# Designing a minibinder for a cysteine desulfurase from Lactobacillaceae

Target: MAFQKLVQVDGDSKSYEINAKIKKYSLLDLGFVKTNNGVYNLERSLDPTSPYNQGIKLKVSVSKDLDGLKMSTVTGNGLRAVNIFKREEDQPLVEQYHYLLNSLIDREVLKVHA

Starting binder: DSRFVKKQLRQAKKFKREMKDDEFREPMEDIVEFFEDALEAIEEEDDEDDLDELRNKMKQARREMYSIYYEWKRKNQ

The predicted pose of the binder on its target:
Amino acid sequence: MAFQKLVQVDGDSKSYEINAKIKKYSLLDLGFVKTNNGVYNLERSLDPTSPYNQGIKLKVSVSKDLDGLKMSTVTGNGLRAVNIFKREEDQPLVEQYHYLLNSLIDREVLKVHA
Amino acid sequence: DSRFVKKQLRQAKKFKREMKDDEFREPMEDIVEFFEDALEAIEEEDDEDDLDELRNKMKQARREMYSIYYEWKRKNQ
């Protein structure tokens, strides 16, 4: 998956992009971890009842220059993409997904593109 | 690189078969599933940052695999 200016998670109706106001300290405060290559990575469980990251996760990456975005919903080990928008029983995961993205929007990391 | 992942997968399955204790078998099953998924991912992924992240996750999983096994062995001495 390559860094993009505009990202739409498979099955989502909305697209997201990096907010031009983005700051490195906001990423770190939100729990992003910087890699040796300077990429900022965040993994968050979408199952609020599942401790220790065993459930489906939201995965977000921001490029070192803060202008590229990767975003996907993945299995608990972080390696396989999962479409959370297909099944009715996955609605609680979709709600948590939006909740987490709204926190990134509130901190001016992301913004919605229609 | 797929050769390394296949070797780790075989090792994890071997350890799981040896350990006759569900406390140790369950986390080893998670290791097996990780390496199964890693094998598929390494064959399909061409982004250097994603490959580096995968490589780091594989190092961590390998360390955990041996940690689980050695702890089980100590308990069974």

All structures and binding effects here come from computation, not measurement.

## Candidate 1

Binder F34, in helix 2, rests against target N77 and L79. Binder D49, in helix 3, hydrogen-bonds to target N37 and touches V39. What do F34M and D49Q do?

Result: Predicted binding is much weaker, and no reliable bound arrangement emerges. Either substitution could be responsible.

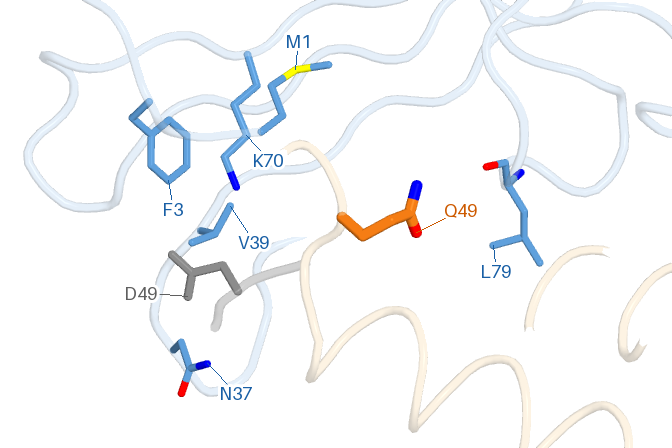
D49Q overlaid on the earlier pose near target N37 and V39, with the old side chain gray, the new one orange and target residues blue. Dashes in these pictures mark polar contacts in a single prediction; a bond that most other predictions lack is treated as absent in the text.

## Candidate 2

Binder E33 grazes target N77. Binder E45, in a loop, and D50, in helix 3, hydrogen-bond to target M1's backbone, and D50 also pairs with target K70. How do E33Q, E45M and D50E fare?

Result: The modelled interaction is essentially unchanged, so the starting design stays. The M1 bonds disappear, but E50 keeps the K70 salt bridge, and new contacts elsewhere may compensate.

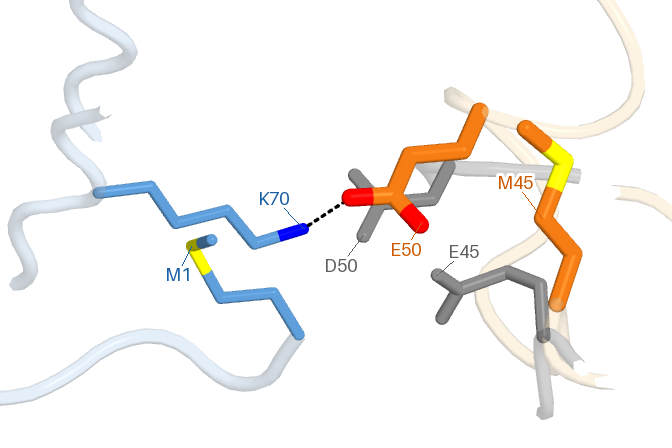
D50E and E45M near target M1 and K70.

## Candidate 3

Binder D50 forms a salt bridge with target K70, and binder K57, also in helix 3, with target E43. What follows from D50Y and K57S?

Result: The candidate underperforms badly in silico and cannot be placed with confidence. Removing both charges probably costs these pairings.

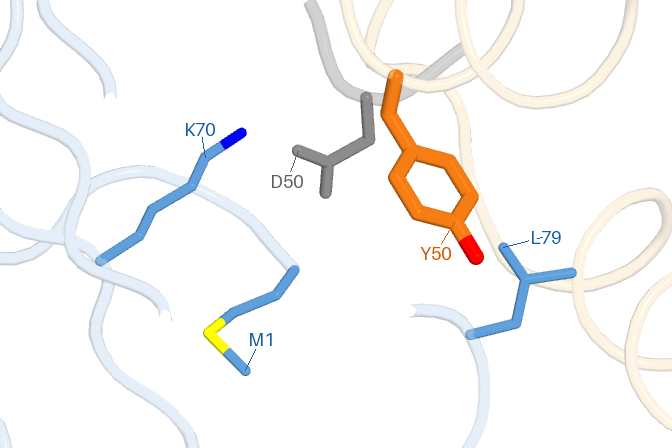
D50Y near target M1, K70 and L79.

## Candidate 4

Binder E45, D50 and K57 meet target M1, K70 and E43, respectively, while binder E53 pairs with target K59. What about E45Y, D50E, E53D and K57L?

Result: Predicted binding is far weaker, with no trustworthy pose. D50E was tolerated earlier, and leucine cannot form a salt bridge, making K57L a plausible suspect.

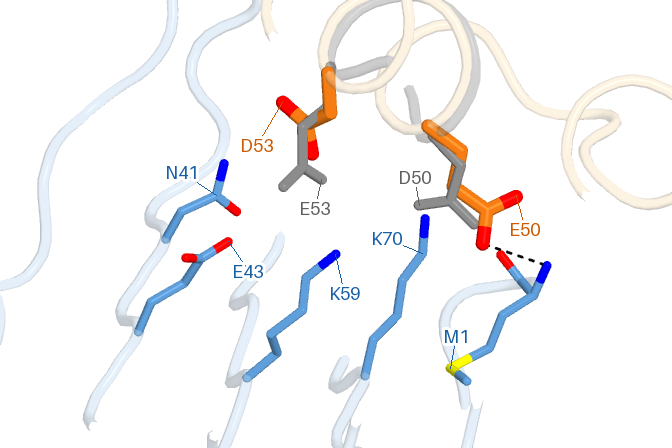
D50E and E53D near target E43, K59 and K70.

## Candidate 5

Binder D49 contacts target N37 and V39. What does D49G do alone?

Result: The calculation strongly disfavors it and finds no dependable pose. Glycine removes the contacting side chain and may also loosen helix 3.

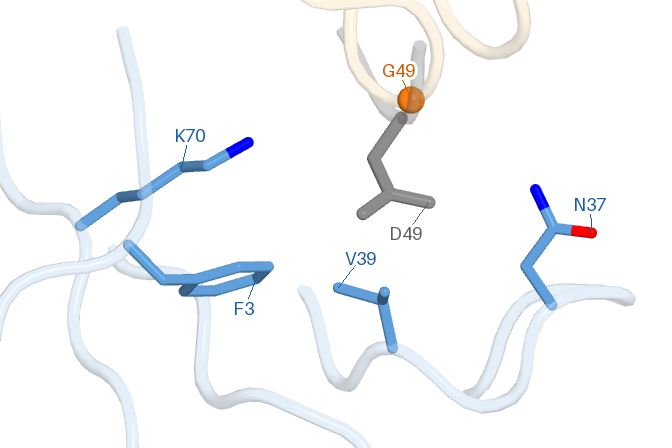
D49G overlaid on the earlier pose near target N37 and V39.

## Candidate 6

Binder P27 and D30, in helix 2, have no lasting contact with the target. How do P27R and D30F fare?

Result: The modelled interaction gets stronger, making this the best design so far. R27 lies against target Y52, F30 meets target Q54, G76 and N77, and binder E23 hydrogen-bonds to Y52. The added surface apparently outweighs some lost contacts with target M1, and replacing proline may steady the helix.

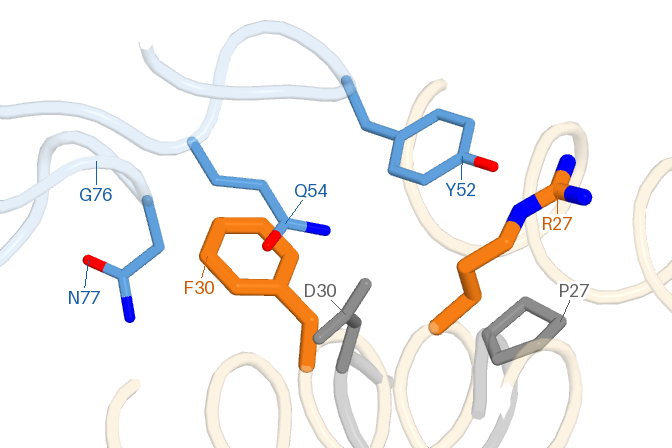
D30F and P27R near target Y52, Q54, G76 and N77.

## Candidate 7

Binder E26, in helix 2, holds no steady contact either. What does E26L do?

Result: It is predicted to bind more tightly and is carried forward. L26 settles against target Y52, and binder F30 trades target G76 and N77 for Y52. Leucine probably suits the nonpolar face of that ring.

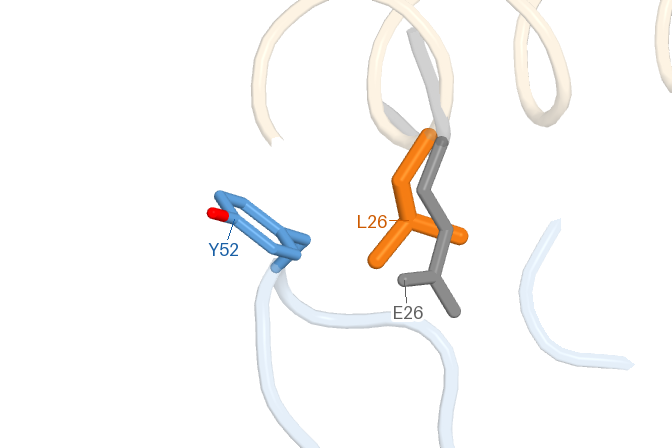
E26L beside target Y52.

## Candidate 8

Binder L26 and R27 both lean on target Y52. What happens with L26G and R27P?

Result: Predicted binding is much weaker. Both positions lose Y52, as do binder E23 and F30. Glycine and proline offer less reach and likely disturb the helix.

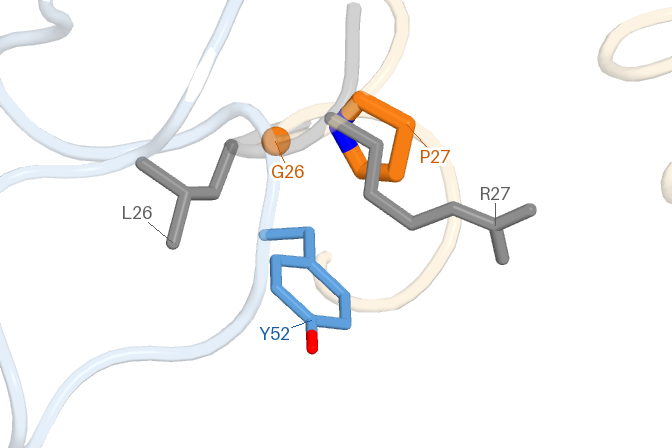
R27P and L26G near target Y52.

## Candidate 9

In helix 3, binder D52 brushes target N37, and binder L54 sits against target L79. How do D52N and L54F compare?

Result: The pair is heavily disfavored by the calculation. The same contacts persist, so they do not explain the drop.

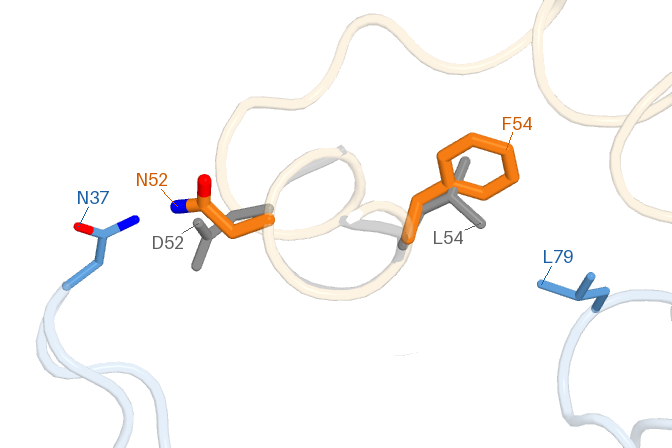
L54F and D52N near target N37 and L79.

## Candidate 10

Binder D49 touches target V39, and binder D52 skims target N37. What do D49H and D52H do?

Result: The modelled interaction gets far weaker. H49 keeps V39 and hydrogen-bonds to N37, but binder E53 loses its salt bridge with target K59. The bulkier rings may shift helix 3, and the lost negative charge may also matter.

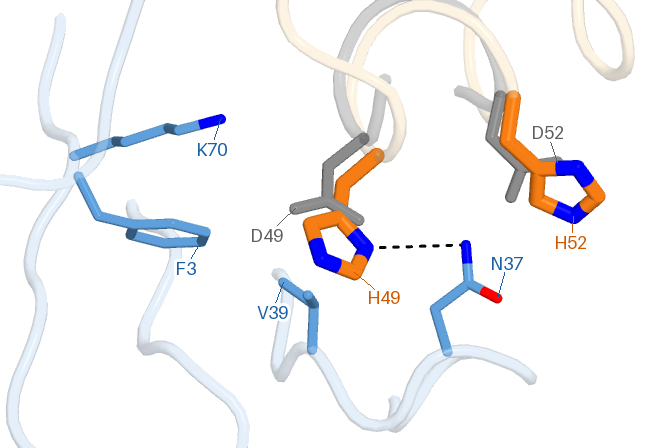
D49H and D52H near target N37 and V39.

## Candidate 11

Binder Q8, in helix 1, is away from the interface. Binder E23 hydrogen-bonds to target Y52, and binder E53 pairs with target K59 near the like-charged E43. What comes of Q8N, E23D and E53D?

Result: This candidate outperforms in silico and becomes the best design so far. D23 keeps its bond and now also nestles against Y52, D53 keeps its partners, and N8 stays clear. A snugger fit at Y52 may help, though no substitution is tested alone.

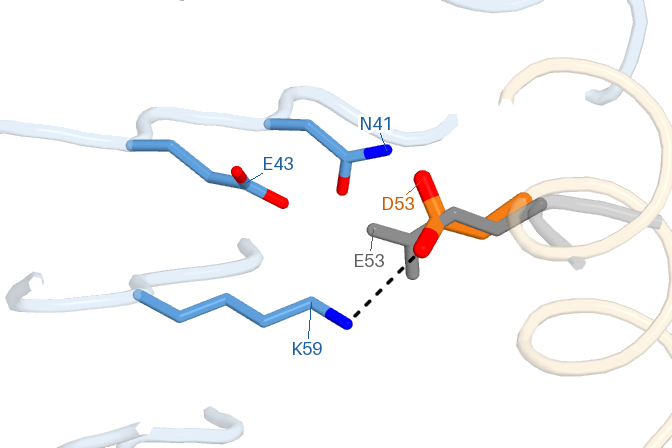
E53D near target N41, E43 and K59.

## Candidate 12

Binder E29, E40 and A41, in helix 2, and N56, in helix 3, lack stable target contacts. How do E29G, E40I, A41V and N56T fare?

Result: Predicted binding is stronger, and all four are kept. I40, V41 and T56 graze target R80, L79 and N36, respectively, while G29 makes no contact. Binder D52 now hydrogen-bonds to target N36 and rests on N37, and binder D53 bonds to target N41. Helix 3 may sit better, but credit cannot be assigned individually.

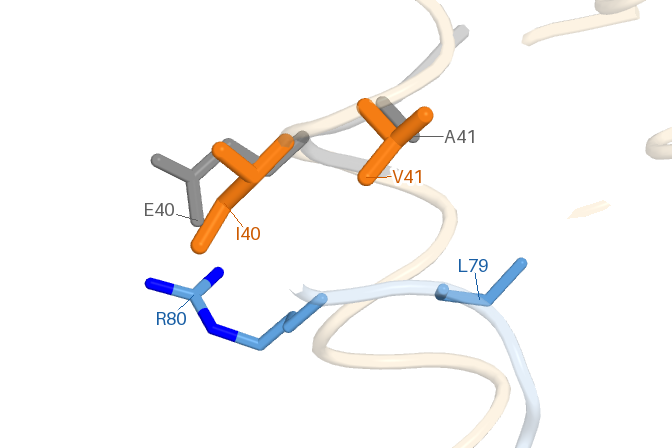
E40I and A41V near target L79 and R80.

## Candidate 13

Binder Y70, in helix 3, does not engage the target. What does Y70R do?

Result: Predicted binding holds about level, probably because arginine makes no contact either. Y70 stays.

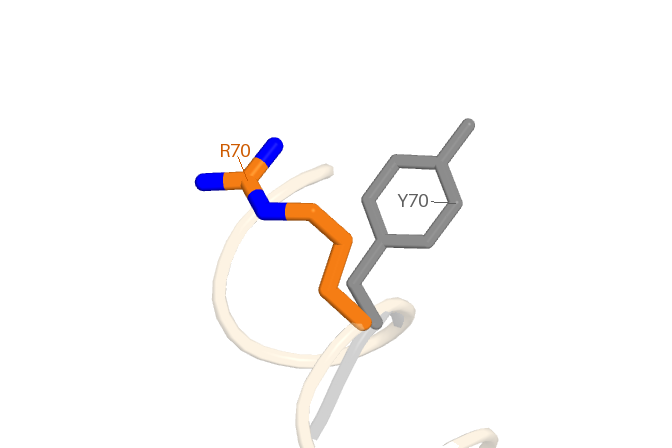
Y70R, with no target residue close enough to draw.

## Candidate 14

Binder F34 lies against target N77 and L79. What about F34L?

Result: It performs similarly in silico and is not adopted. Leucine keeps these contacts, suggesting that a ring is unnecessary here, although the recently gained bonds of binder D52 and D53 disappear.

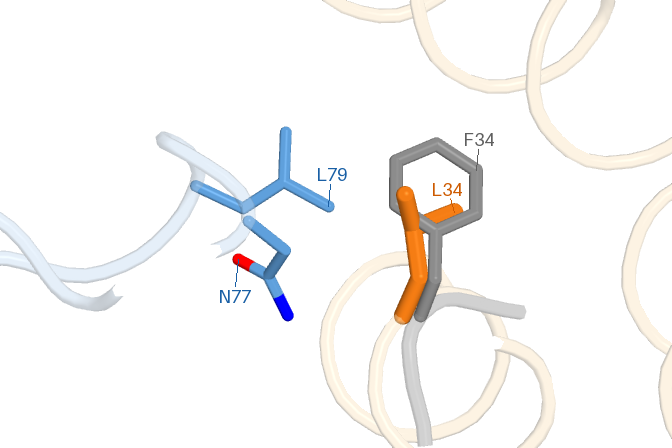
F34L beside target N77 and L79.

## Candidate 15

Binder D47, in the loop, pairs with target K70, and binder L54 touches target L79. What follows from D47E and L54F?

Result: The candidate is predicted to bind more weakly. E47 loses K70 and only brushes target M1 and A2, while binder D52 and D53 lose their bonds to target N36 and N41. F54 still meets L79, but it also featured in candidate 9 and may be too bulky.

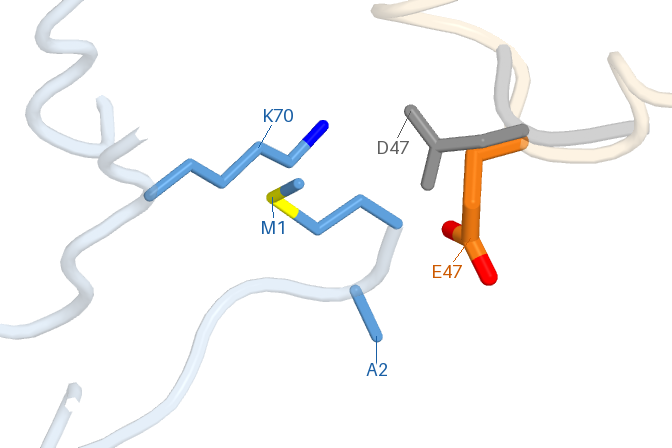
D47E near target M1, A2 and K70.

## Candidate 16

Binder D50 bonds to target M1's backbone and pairs with target K70. What does D50P do?

Result: The modelled interaction gets weaker. Proline only grazes K70, and binder D47 loses its own salt bridge to that lysine. K70 appears to need an acidic partner here.

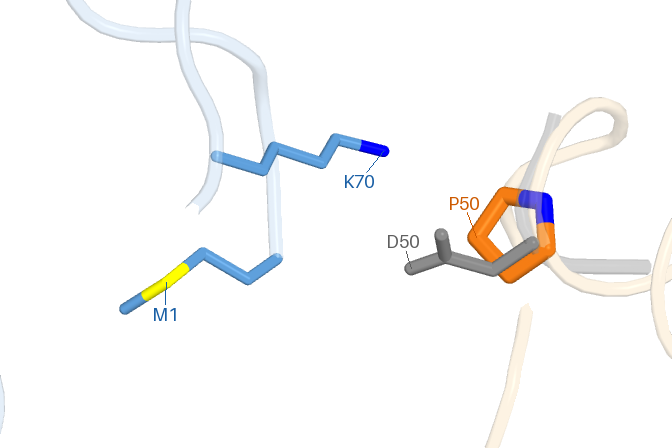
D50P near target M1 and K70.

## Candidate 17

Binder R27 and F30 cover target Y52, with F30 also reaching Q54. Binder E36 and R55 make no lasting contact. How do R27P, F30D, E36K and R55K fare?

Result: Predicted binding is far weaker. None of the new residues engages the target, and binder D23 also loses Y52. Undoing candidate 6's substitutions is the likely cause.

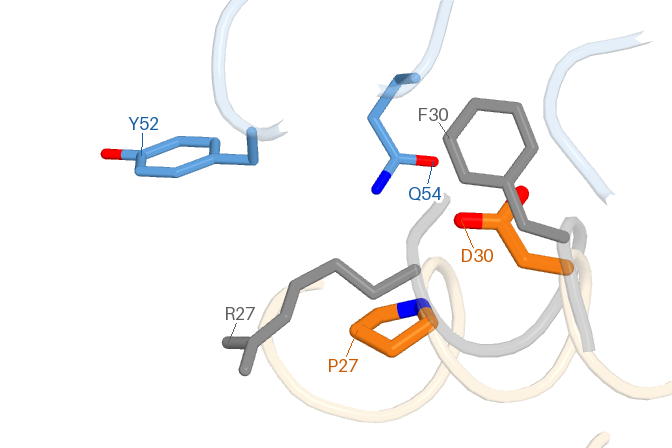
F30D and R27P near target Y52 and Q54.

## Candidate 18

Binder E33 skims target N77. Binder K57 pairs with target E43, touches G78 and lies near K59. What do E33V and K57E do?

Result: The calculation strongly disfavors them. V33 still skims N77, but E57 loses the salt bridge and only brushes target N77 and L79. Binder D49 and D52 lose contacts too. Repulsion from target E43 is a plausible cause.

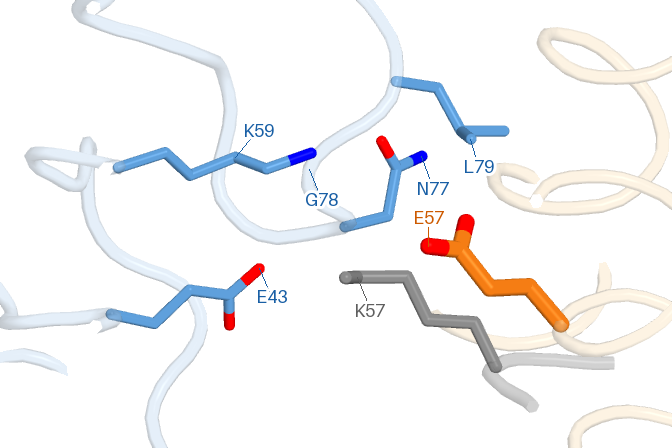
K57E near target E43, K59, N77, G78 and L79.

## What the predictions favor

Candidate 12 is the best overall, with a confidently modelled interface and much stronger predicted binding than the start.

Final binder: DSRFVKKNLRQAKKFKREMKDDDFRLRMGFIVEFFEDALIVIEEEDDEDDLDDLRTKMKQARREMYSIYYEWKRKNQ

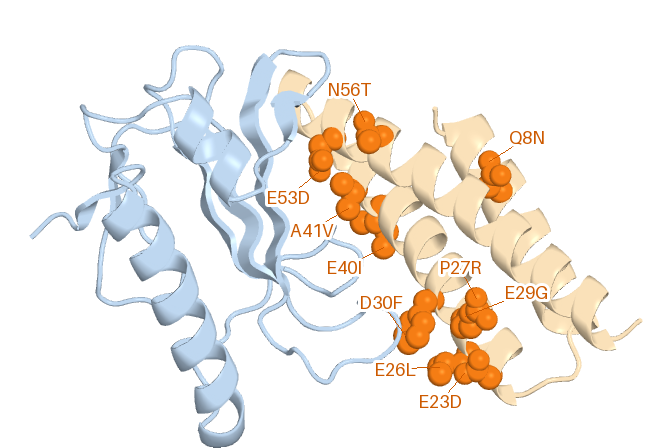
The final complex, with the target pale blue, the binder pale orange and side chains that differ from the start as orange spheres.

Along binder helix 2, the predictions favor surrounding target Y52 with a hydrogen-bonding acid at 23, leucine at 26, arginine at 27 and phenylalanine at 30. Target N77 and L79 accept phenylalanine or leucine at binder 34, and leucine at binder 54 also covers L79. Binder D37 bonds to target N77 throughout the start and final designs, though it was never varied.

In the loop and helix 3, the predictions favor polar and charge pairing. Binder D47 and an acid at 50 meet target K70. Binder D49, D52 and D53 hydrogen-bond to target N37, N36 and N41, respectively. D53 also pairs with target K59, and binder K57 with target E43.

The changes to avoid in the binder are glycine at 49 and proline at 50. With less certainty, since they came in combinations, the predictions also disfavor other replacements of D49 or D52, phenylalanine at 54, loss of the positive charge at 57, and removal of the side chains around target Y52.